The target is thioredoxin from Orientia: MTKNIIEINDEENFKQEVLLSKNKLILVDFYADWCGPCRQLSPILVEISEELSDKIKIVKINIEKNVQVATDFKIQSIPTLILFSNGDAVSREVGGKSKQDIIDWISNYVTPYK

The starting antibody Fv, numbered sequentially along its heavy (HC) and light (LC) chains, is: VH: QVQLQESGPGLVKPSETLSLTCTVSGFSGLFQRNHWVRQAPGKGLEWLGVIYDDGSTSYNTPFTSRLTISVDTSKNQFSLKLSSVTAADTAVYYCARSGGNSDPHWGQGTLVTVSS VL: EIVLTQSPDFQSVTPKEKVTITCRASQSVSVNLHWYQQKPDQSPKLLIKHVNTLASGIPSRFSGSGSGTDFTLTINSLEAEDAATYYCQQSNFELSTFGQGTKLEIK

The predicted pose of the binder on its target:
Amino acid sequence: MTKNIIEINDEENFKQEVLLSKNKLILVDFYADWCGPCRQLSPILVEISEELSDKIKIVKINIEKNVQVATDFKIQSIPTLILFSNGDAVSREVGGKSKQDIIDWISNYVTPYK
Amino acid sequence: QVQLQESGPGLVKPSETLSLTCTVSGFSGLFQRNHWVRQAPGKGLEWLGVIYDDGSTSYNTPFTSRLTISVDTSKNQFSLKLSSVTAADTAVYYCARSGGNSDPHWGQGTLVTVSS
Amino acid sequence: EIVLTQSPDFQSVTPKEKVTITCRASQSVSVNLHWYQQKPDQSPKLLIKHVNTLASGIPSRFSGSGSGTDFTLTINSLEAEDAATYYCQQSNFELSTFGQGTKLEIK
Repeated sequence: MTKNIIEINDEENFKQEVLLSKNKLILVDFYADWCGPCRQLSPILVEISEELSDKIKIVKINIEKNVQVATDFKIQSIPTLILFSNGDAVSREVGGKSKQDIIDWISNYVTPYK
Repeated sequence: QVQLQESGPGLVKPSETLSLTCTVSGFSGLFQRNHWVRQAPGKGLEWLGVIYDDGSTSYNTPFTSRLTISVDTSKNQFSLKLSSVTAADTAVYYCARSGGNSDPHWGQGTLVTVSS
Repeated sequence: EIVLTQSPDFQSVTPKEKVTITCRASQSVSVNLHWYQQKPDQSPKLLIKHVNTLASGIPSRFSGSGSGTDFTLTINSLEAEDAATYYCQQSNFELSTFGQGTKLEIK
């Protein structure tokens, strides 16, 4: 089993993995190494990535190593989760969240319930 | 405040090339998309194509052989060239710019008439 | 090509009433459906992005809903200034498209 969560290393990597990615929702986790709630969120995101692998791609980006991206998306606190669809930021959630809250949030942006 | 302004000739002869420039003022941020949209008199909006700040493009299918969109990031400008025009290309031409973190900004539009 | 079909093409409405405009896509556009307002001799103005998110500065009487292929723009308590042509737009595919437009006039 390969990991389902991609770490962003620079601006070009962010463009390729998030902005040019198509056919799935992209969940971006903005974090820093010193952030306790971010560490608590990380295993939750692994579970979600496995359970929703056909619907969502999960990406992580360290705000201290990618300052300009964090600035452009106006990251003011961490963790911040942003959903992207076809290169557009469509929704964001700030702060630690339960697994179910994150799944409910994501479900609003995948194929709606019939 | 981001502002967009279309410029170029308002009259173009059939078979010639329609050429427009969109000048952007104000800071837009990273990862911008630069669009051209047109509207024939009394008709609806028609998306023509997009160019990213890195020069990559996507063109609407009917225009792939006639349309060129280019960008000059040092001048904060992007341009449209539409070759071999006919009267059917008479329209108001709009430029627009969108990014991942803000609503799109539109120019005021410029009428281009294709006529002898 | 993704065809967006709006309904109705034209509607004459009374102020303060609720107005509903629909947009149907020929195939799913996920949440990448947006609504624009255009008044005569003006640029299009974004009203709603991604189905239901109000654009900056847009009054709360505008709302959007829908899923996949069927989308609705609602104006609760119409104002005289809302007389305009309304377009849906999809950005789910590399080649974006607009609906044919819905013209609203005030009775």

All structures and binding outcomes here come from computation rather than measurement.

Round 1 makes HC L30D + LC E94D. HC Leu30 rests against target Glu11, Gln68 and Asp72, with a backbone hydrogen bond to Asp72, while LC Glu94 grazes target Lys22. Against the starting design, the variant loses on predicted affinity. No reliable pose emerges, although an aspartate would plausibly be repelled by the acidic neighbours of HC position 30.

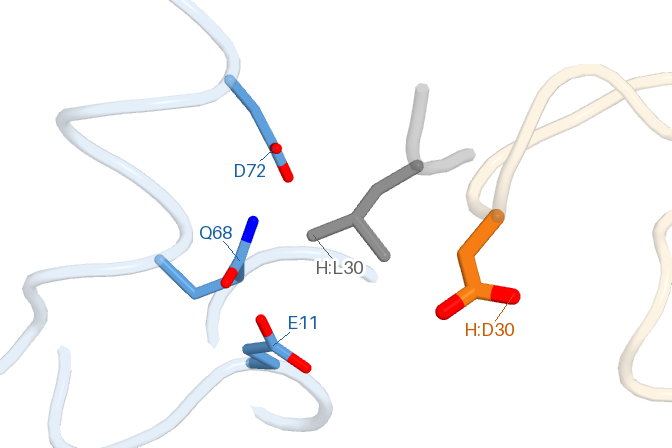
HC L30D is shown with the old side chain in gray, the new one in orange and target Glu11, Gln68 and Asp72 in blue. These views use one predicted model apiece and draw its polar contacts as dashes; the text goes by what most predictions agree on, which may be fewer bonds.

Round 2 makes LC S30L, replacing a serine that only brushes target Tyr109. This binder is predicted to hold the target more tightly, and it becomes the current lead. The leucine lies against target Asn23, and nearby LC Asn32 gains packing with target Ser85 and a hydrogen bond to its backbone. The larger side chain may help seat the loop.

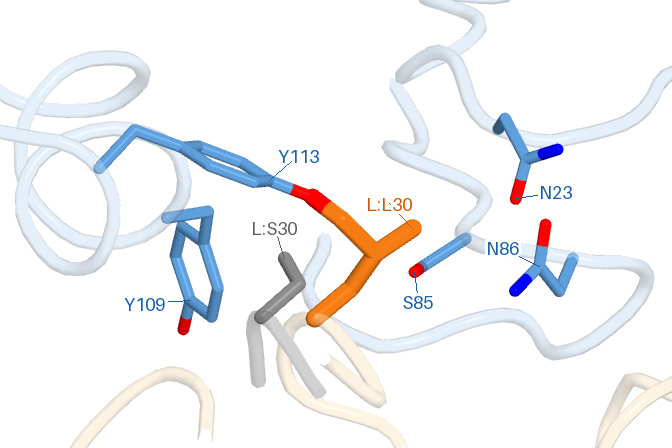
LC S30L is shown with target Asn23, Ser85, Asn86 and Tyr109.

Round 3 makes HC L30S + LC L30S, removing the leucines that meet target Gln68 and Asp72 (HC) and target Asn23 (LC). The complex is expected to form far less readily. It cannot be modelled with confidence, but the LC replacement undoes the previous gain, and the HC serine probably gives up further packing.

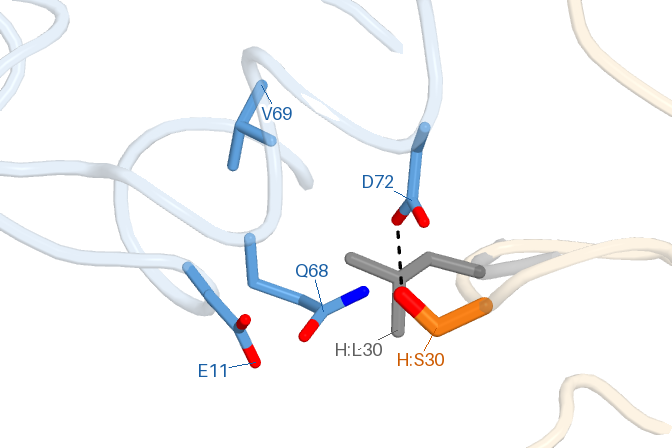
HC L30S is shown with target Glu11, Gln68, Val69 and Asp72.

Round 4 makes HC D53E + HC G100M. HC Asp53 has no steady partner on the target, and HC Gly100 forms a backbone-to-backbone hydrogen bond with target Ala89. The target is predicted to be bound far worse than by the current lead. Without a trustworthy pose, neither the cause nor the responsible replacement can be identified.

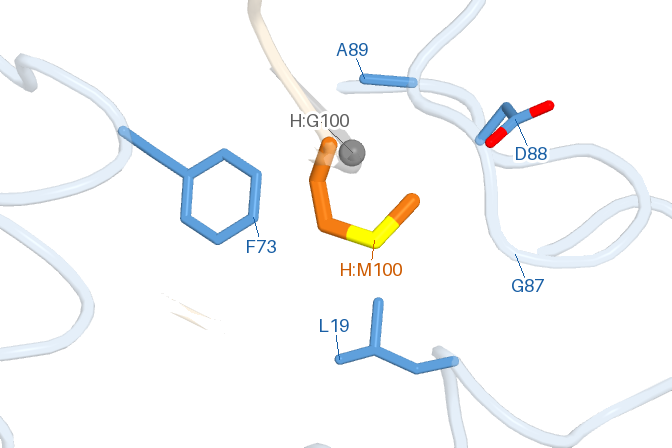
HC G100M is shown with target Leu19, Phe73 and Ala89.

Round 5 makes LC N32L. The asparagine hydrogen bonds to target Ser85 and Asp88 and fits against Ser85 and Asn86. Against the current lead, the variant loses heavily on computed affinity. Its placement is uncertain, but leucine is similar in size and cannot make the amide's hydrogen bonds, so their loss is the likely cause.

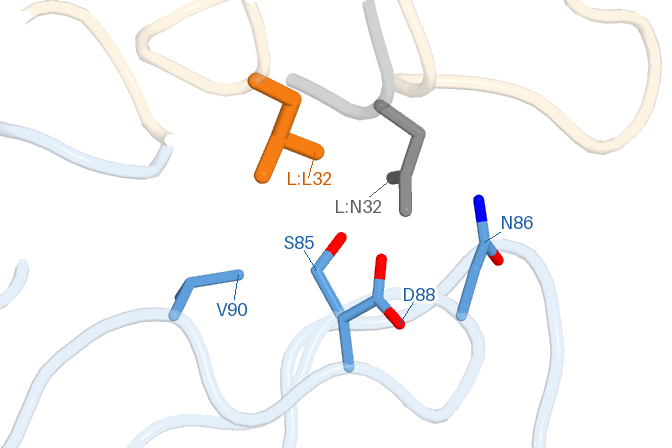
LC N32L is shown with target Ser85, Asn86 and Asp88.

Round 6 makes HC L30Y, at the leucine touching target Gln68 and Asp72. This binder is predicted to bind less tightly. Tyrosine still touches target Asp72 but loses Gln68 and the backbone hydrogen bond. HC Phe31 also parts from target Glu11 and Val69, and HC Asn101 from target Arg92, suggesting that the bulky ring shifts the heavy chain's fit.

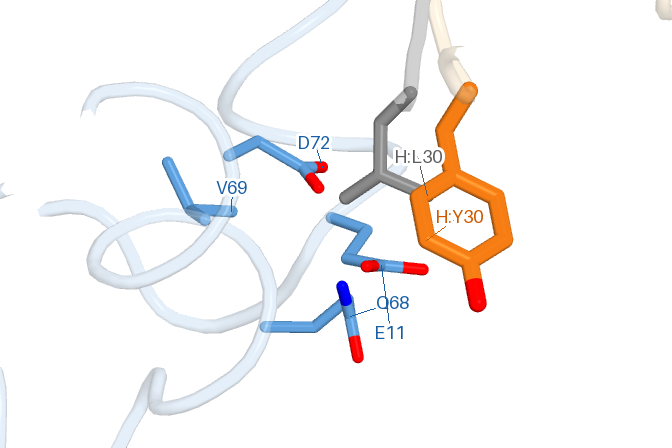
HC L30Y is shown with target Glu11, Gln68, Val69 and Asp72.

Round 7 makes HC F31L. The phenylalanine lies across target helix residues Glu11, Phe14, Lys15, Leu19, Val69 and Phe73. The modelled complex forms about as readily, and the replacement is not carried forward. Leucine reaches target Lys15, Leu19 and Leu20, while HC Leu30 trades target Gln68 for Phe14. Such repacking may compensate for the missing ring.

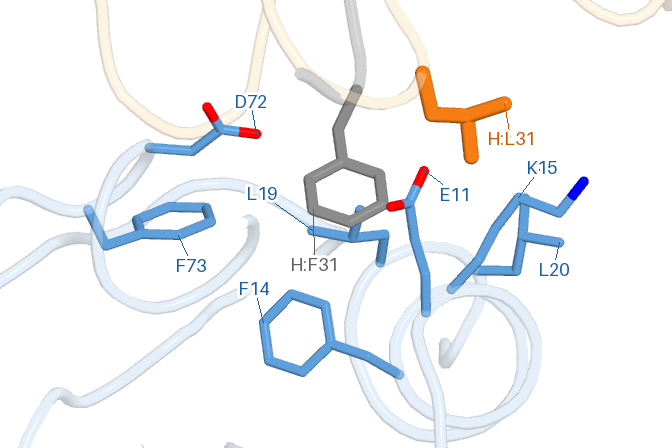
HC F31L is shown with target Phe14, Lys15, Leu19, Leu20 and Phe73.

Round 8 makes LC N32E, replacing the amide bonded to target Ser85 and Asp88. The target is expected to be bound worse than by the current lead. Glutamate keeps a hydrogen bond to target Ser85 but brings a negative charge close to Asp88, which loses its bond to LC His50. Repulsion is the likely reason.

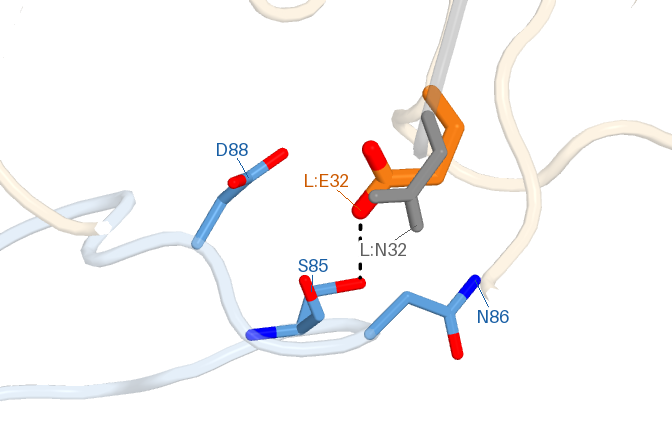
LC N32E is shown with target Ser85, Asn86 and Asp88.

Round 9 makes HC L30S + LC F93G. The leucine contacts target Gln68 and Asp72, and the phenylalanine contacts target Leu20. The variant loses to the current lead on predicted affinity. The serine hydrogen bonds to target Asp72 and the glycine backbone to target Asn86, while LC Asn32 loosens its hold on target Ser85. The new bonds apparently do not repay the lost packing, though the two effects cannot be separated.

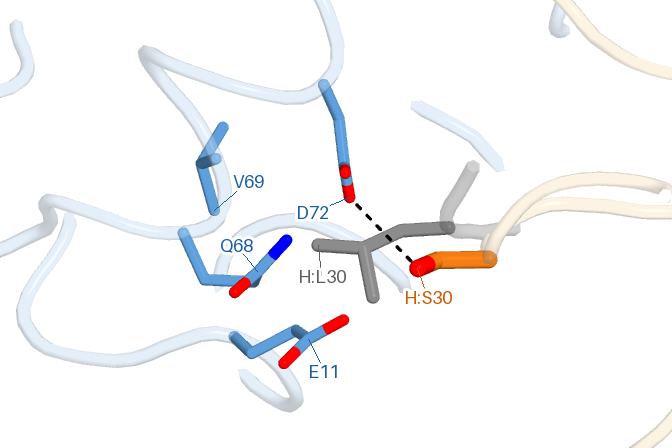
HC L30S is shown beside target Glu11, Gln68, Val69 and Asp72.

Round 10 makes LC F93E, exchanging the ring on target Leu20 for an acid. This binder is predicted to bind about as tightly as the current lead, which stays unchanged. Glutamate only skims target Asn86, so the Leu20 contact seems to contribute little in this design.

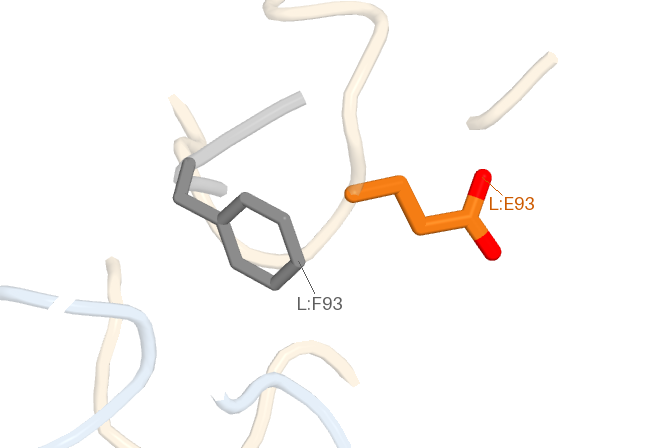
LC F93E is shown with the old binder laid onto the new pose and no target residue close enough to draw.

Round 11 makes HC F31L + LC H34R. The phenylalanine covers the patch around target Phe14, Leu19 and Phe73, and the histidine just reaches target Asp88. The complex is computed to form less readily. Leucine keeps target Lys15 and Leu19, and arginine forms a salt bridge with target Asp88, but LC His50 loses its hydrogen bond and packing there. Since HC F31L alone ties, the arginine is the probable cause, perhaps because it displaces a better partner.

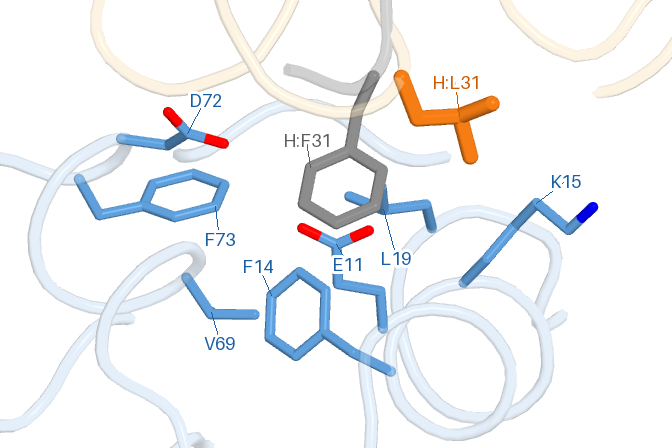
HC F31L is shown with target Glu11, Phe14, Lys15, Leu19 and Phe73.

Round 12 makes HC N101E. The asparagine touches target Phe73 and hydrogen bonds to Arg92 and the backbone of Asp72. The target is predicted to be bound better than by the current lead, so this replacement is kept alongside LC S30L. Glutamate sits against target Ala89 and forms a salt bridge with Arg92. Giving that arginine a charged partner probably explains the gain.

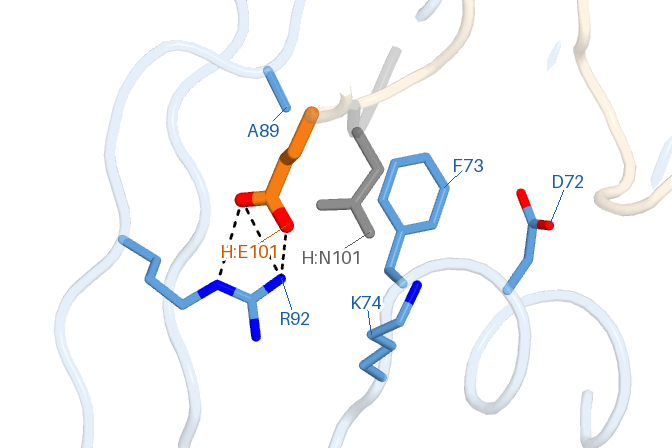
HC N101E is shown with target Asp72, Phe73, Ala89 and Arg92.

Round 13 makes HC D54I + LC S91T. The aspartate forms a salt bridge with target Lys15, close to the like-charged Glu12, and the serine lightly contacts target Asn86 and Asp88. Against the current lead, the variant loses by a wide margin on predicted affinity. No dependable pose results. The missing salt bridge may matter, as may crowding by the threonine.

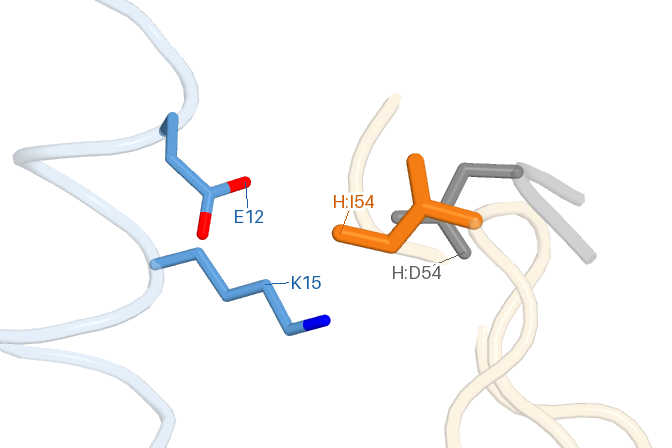
HC D54I is shown with target Glu12 and Lys15.

Round 14 makes HC D54Y + LC H34N, replacing the same partner of target Lys15 and the histidine at the edge of target Asp88. This binder is expected to bind less tightly. Tyrosine leans on target Lys15, which loses both the salt bridge and a hydrogen bond from HC Ser56. The asparagine finds no lasting contact, and LC His50 lets go of target Asp88. Polar losses at either site could account for the result.

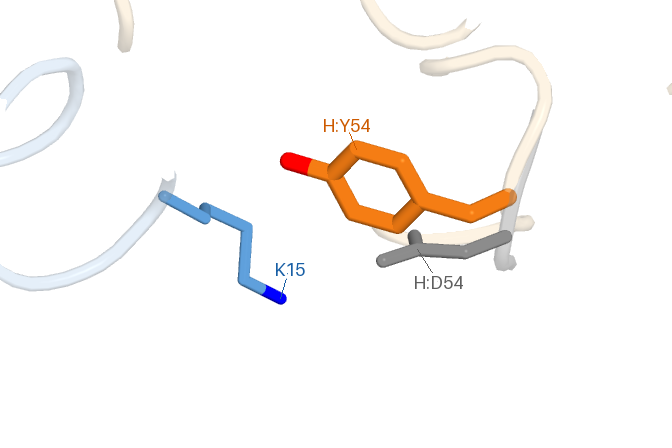
HC D54Y is shown with target Lys15.

Round 15 makes LC N32R, at the asparagine engaging target Ser85, Asn86 and Asp88. The complex is predicted to form far less readily. There is no reliable pose to explain this, but arginine may be too long for a close-fitting polar site, even with a charge complementary to target Asp88.

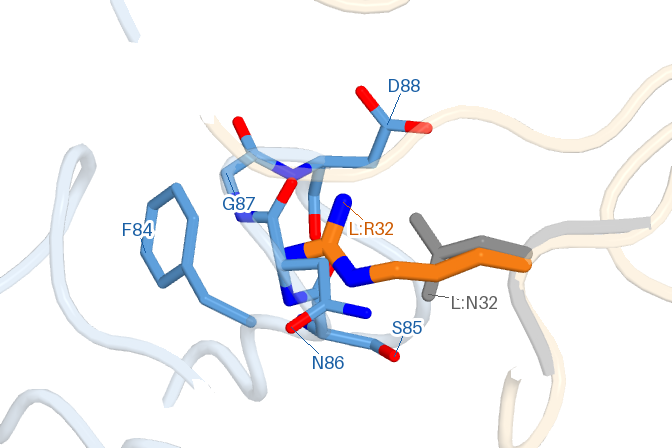
LC N32R is shown with the variant laid onto the earlier design's pose, beside target Ser85, Asn86 and Asp88.

Round 16 makes HC Y52L + HC G100I. The tyrosine has no consistent target contact, and the glycine now only grazes target Phe73 and Ala89. The target is predicted to be bound far better than by the current lead, and both replacements are carried forward. Leucine meets target Lys15. Isoleucine nestles among target Leu19, Phe73, Phe84, Asp88 and Ala89, with a backbone hydrogen bond to Ala89, while HC Phe31 gives up target Phe73. Filling this largely hydrophobic site is a plausible source of the gain, although neither replacement is tested alone. The contrast with methionine in round 4 could reflect isoleucine's compact, branched shape or the different accompanying replacements.

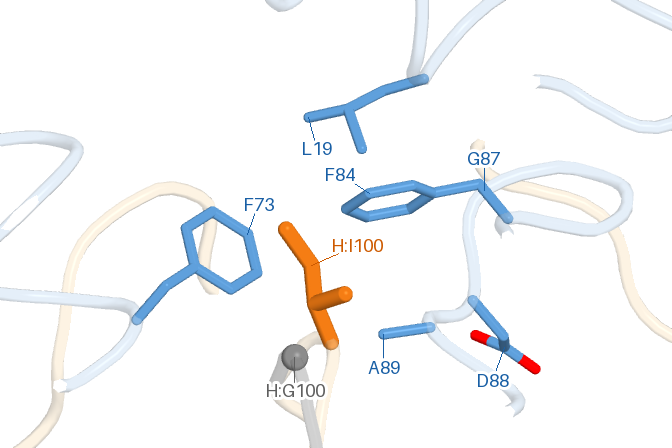
HC G100I is shown with target Leu19, Phe73, Phe84, Asp88 and Ala89.

Round 17 makes LC N32G + LC E94R. The asparagine still bonds to target Ser85 and Asp88, and the glutamate rests on target Leu20. The variant loses to the current lead on computed affinity. Arginine preserves the contact with target Leu20, whereas glycine scarcely reaches target Asn86, so the missing amide is the likelier cause.

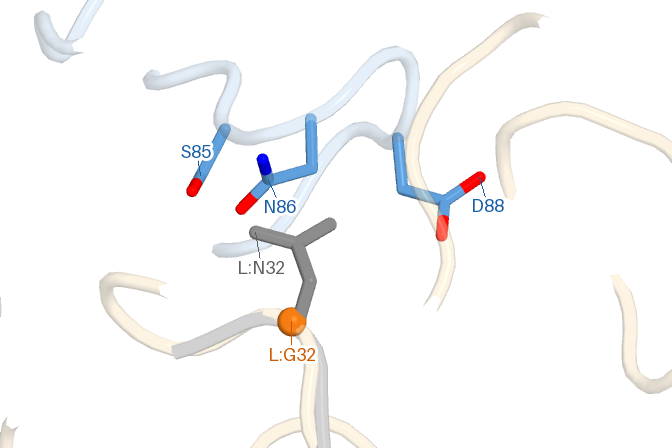
LC N32G is shown with target Ser85, Asn86 and Asp88.

The best design overall carries HC Y52L + HC G100I + HC N101E + LC S30L and is predicted to bind far better than the start: VH: QVQLQESGPGLVKPSETLSLTCTVSGFSGLFQRNHWVRQAPGKGLEWLGVILDDGSTSYNTPFTSRLTISVDTSKNQFSLKLSSVTAADTAVYYCARSGIESDPHWGQGTLVTVSS VL: EIVLTQSPDFQSVTPKEKVTITCRASQSVLVNLHWYQQKPDQSPKLLIKHVNTLASGIPSRFSGSGSGTDFTLTINSLEAEDAATYYCQQSNFELSTFGQGTKLEIK

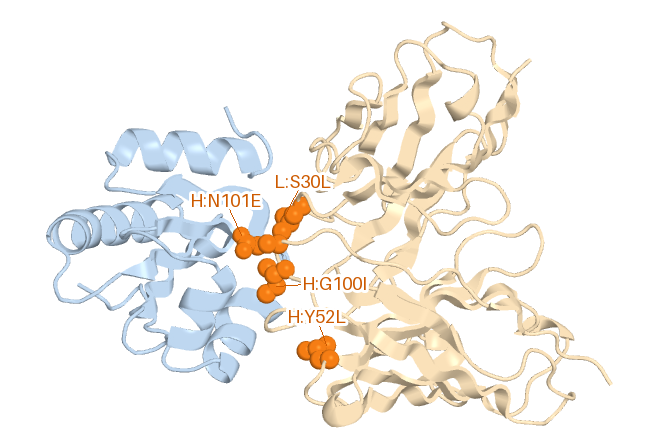
The whole final complex is shown with the target in pale blue, the binder in pale orange and the side chains that differ from the start as orange spheres.

The predictions favor a binder that covers the hydrophobic surface around target Leu19, Phe73 and Phe84 and matches the polar residues beside it. A branched hydrophobic residue at HC position 100 fills that site, and the largest gain comes from isoleucine there together with leucine at HC position 52. Leucine is also favored at HC position 30, against target Gln68 and Asp72, and at LC position 30, against target Asn23. An acid at HC position 101 suits target Arg92, and HC Asp54 appears worth keeping for target Lys15, though it is only ever replaced in combination. Target Ser85, Asn86 and Asp88 are best served by the small amide of LC Asn32, with HC Arg33 and LC His50 also engaging Asp88.

HC position 31 tolerates leucine and LC position 93 tolerates glutamate in an earlier lead, but LC Phe93 is more extensively engaged in the final complex, so that freedom may not persist. The predictions disfavor replacing LC Asn32 with a hydrophobic or charged residue, and probably with glycine. They also argue against tyrosine at HC position 30 and, from paired replacements, against small polar or acidic residues there. Avoid disturbing the hydrogen bond between LC His50 and target Asp88: each variant seen to lose it has weaker predicted binding, even when a new salt bridge takes its place.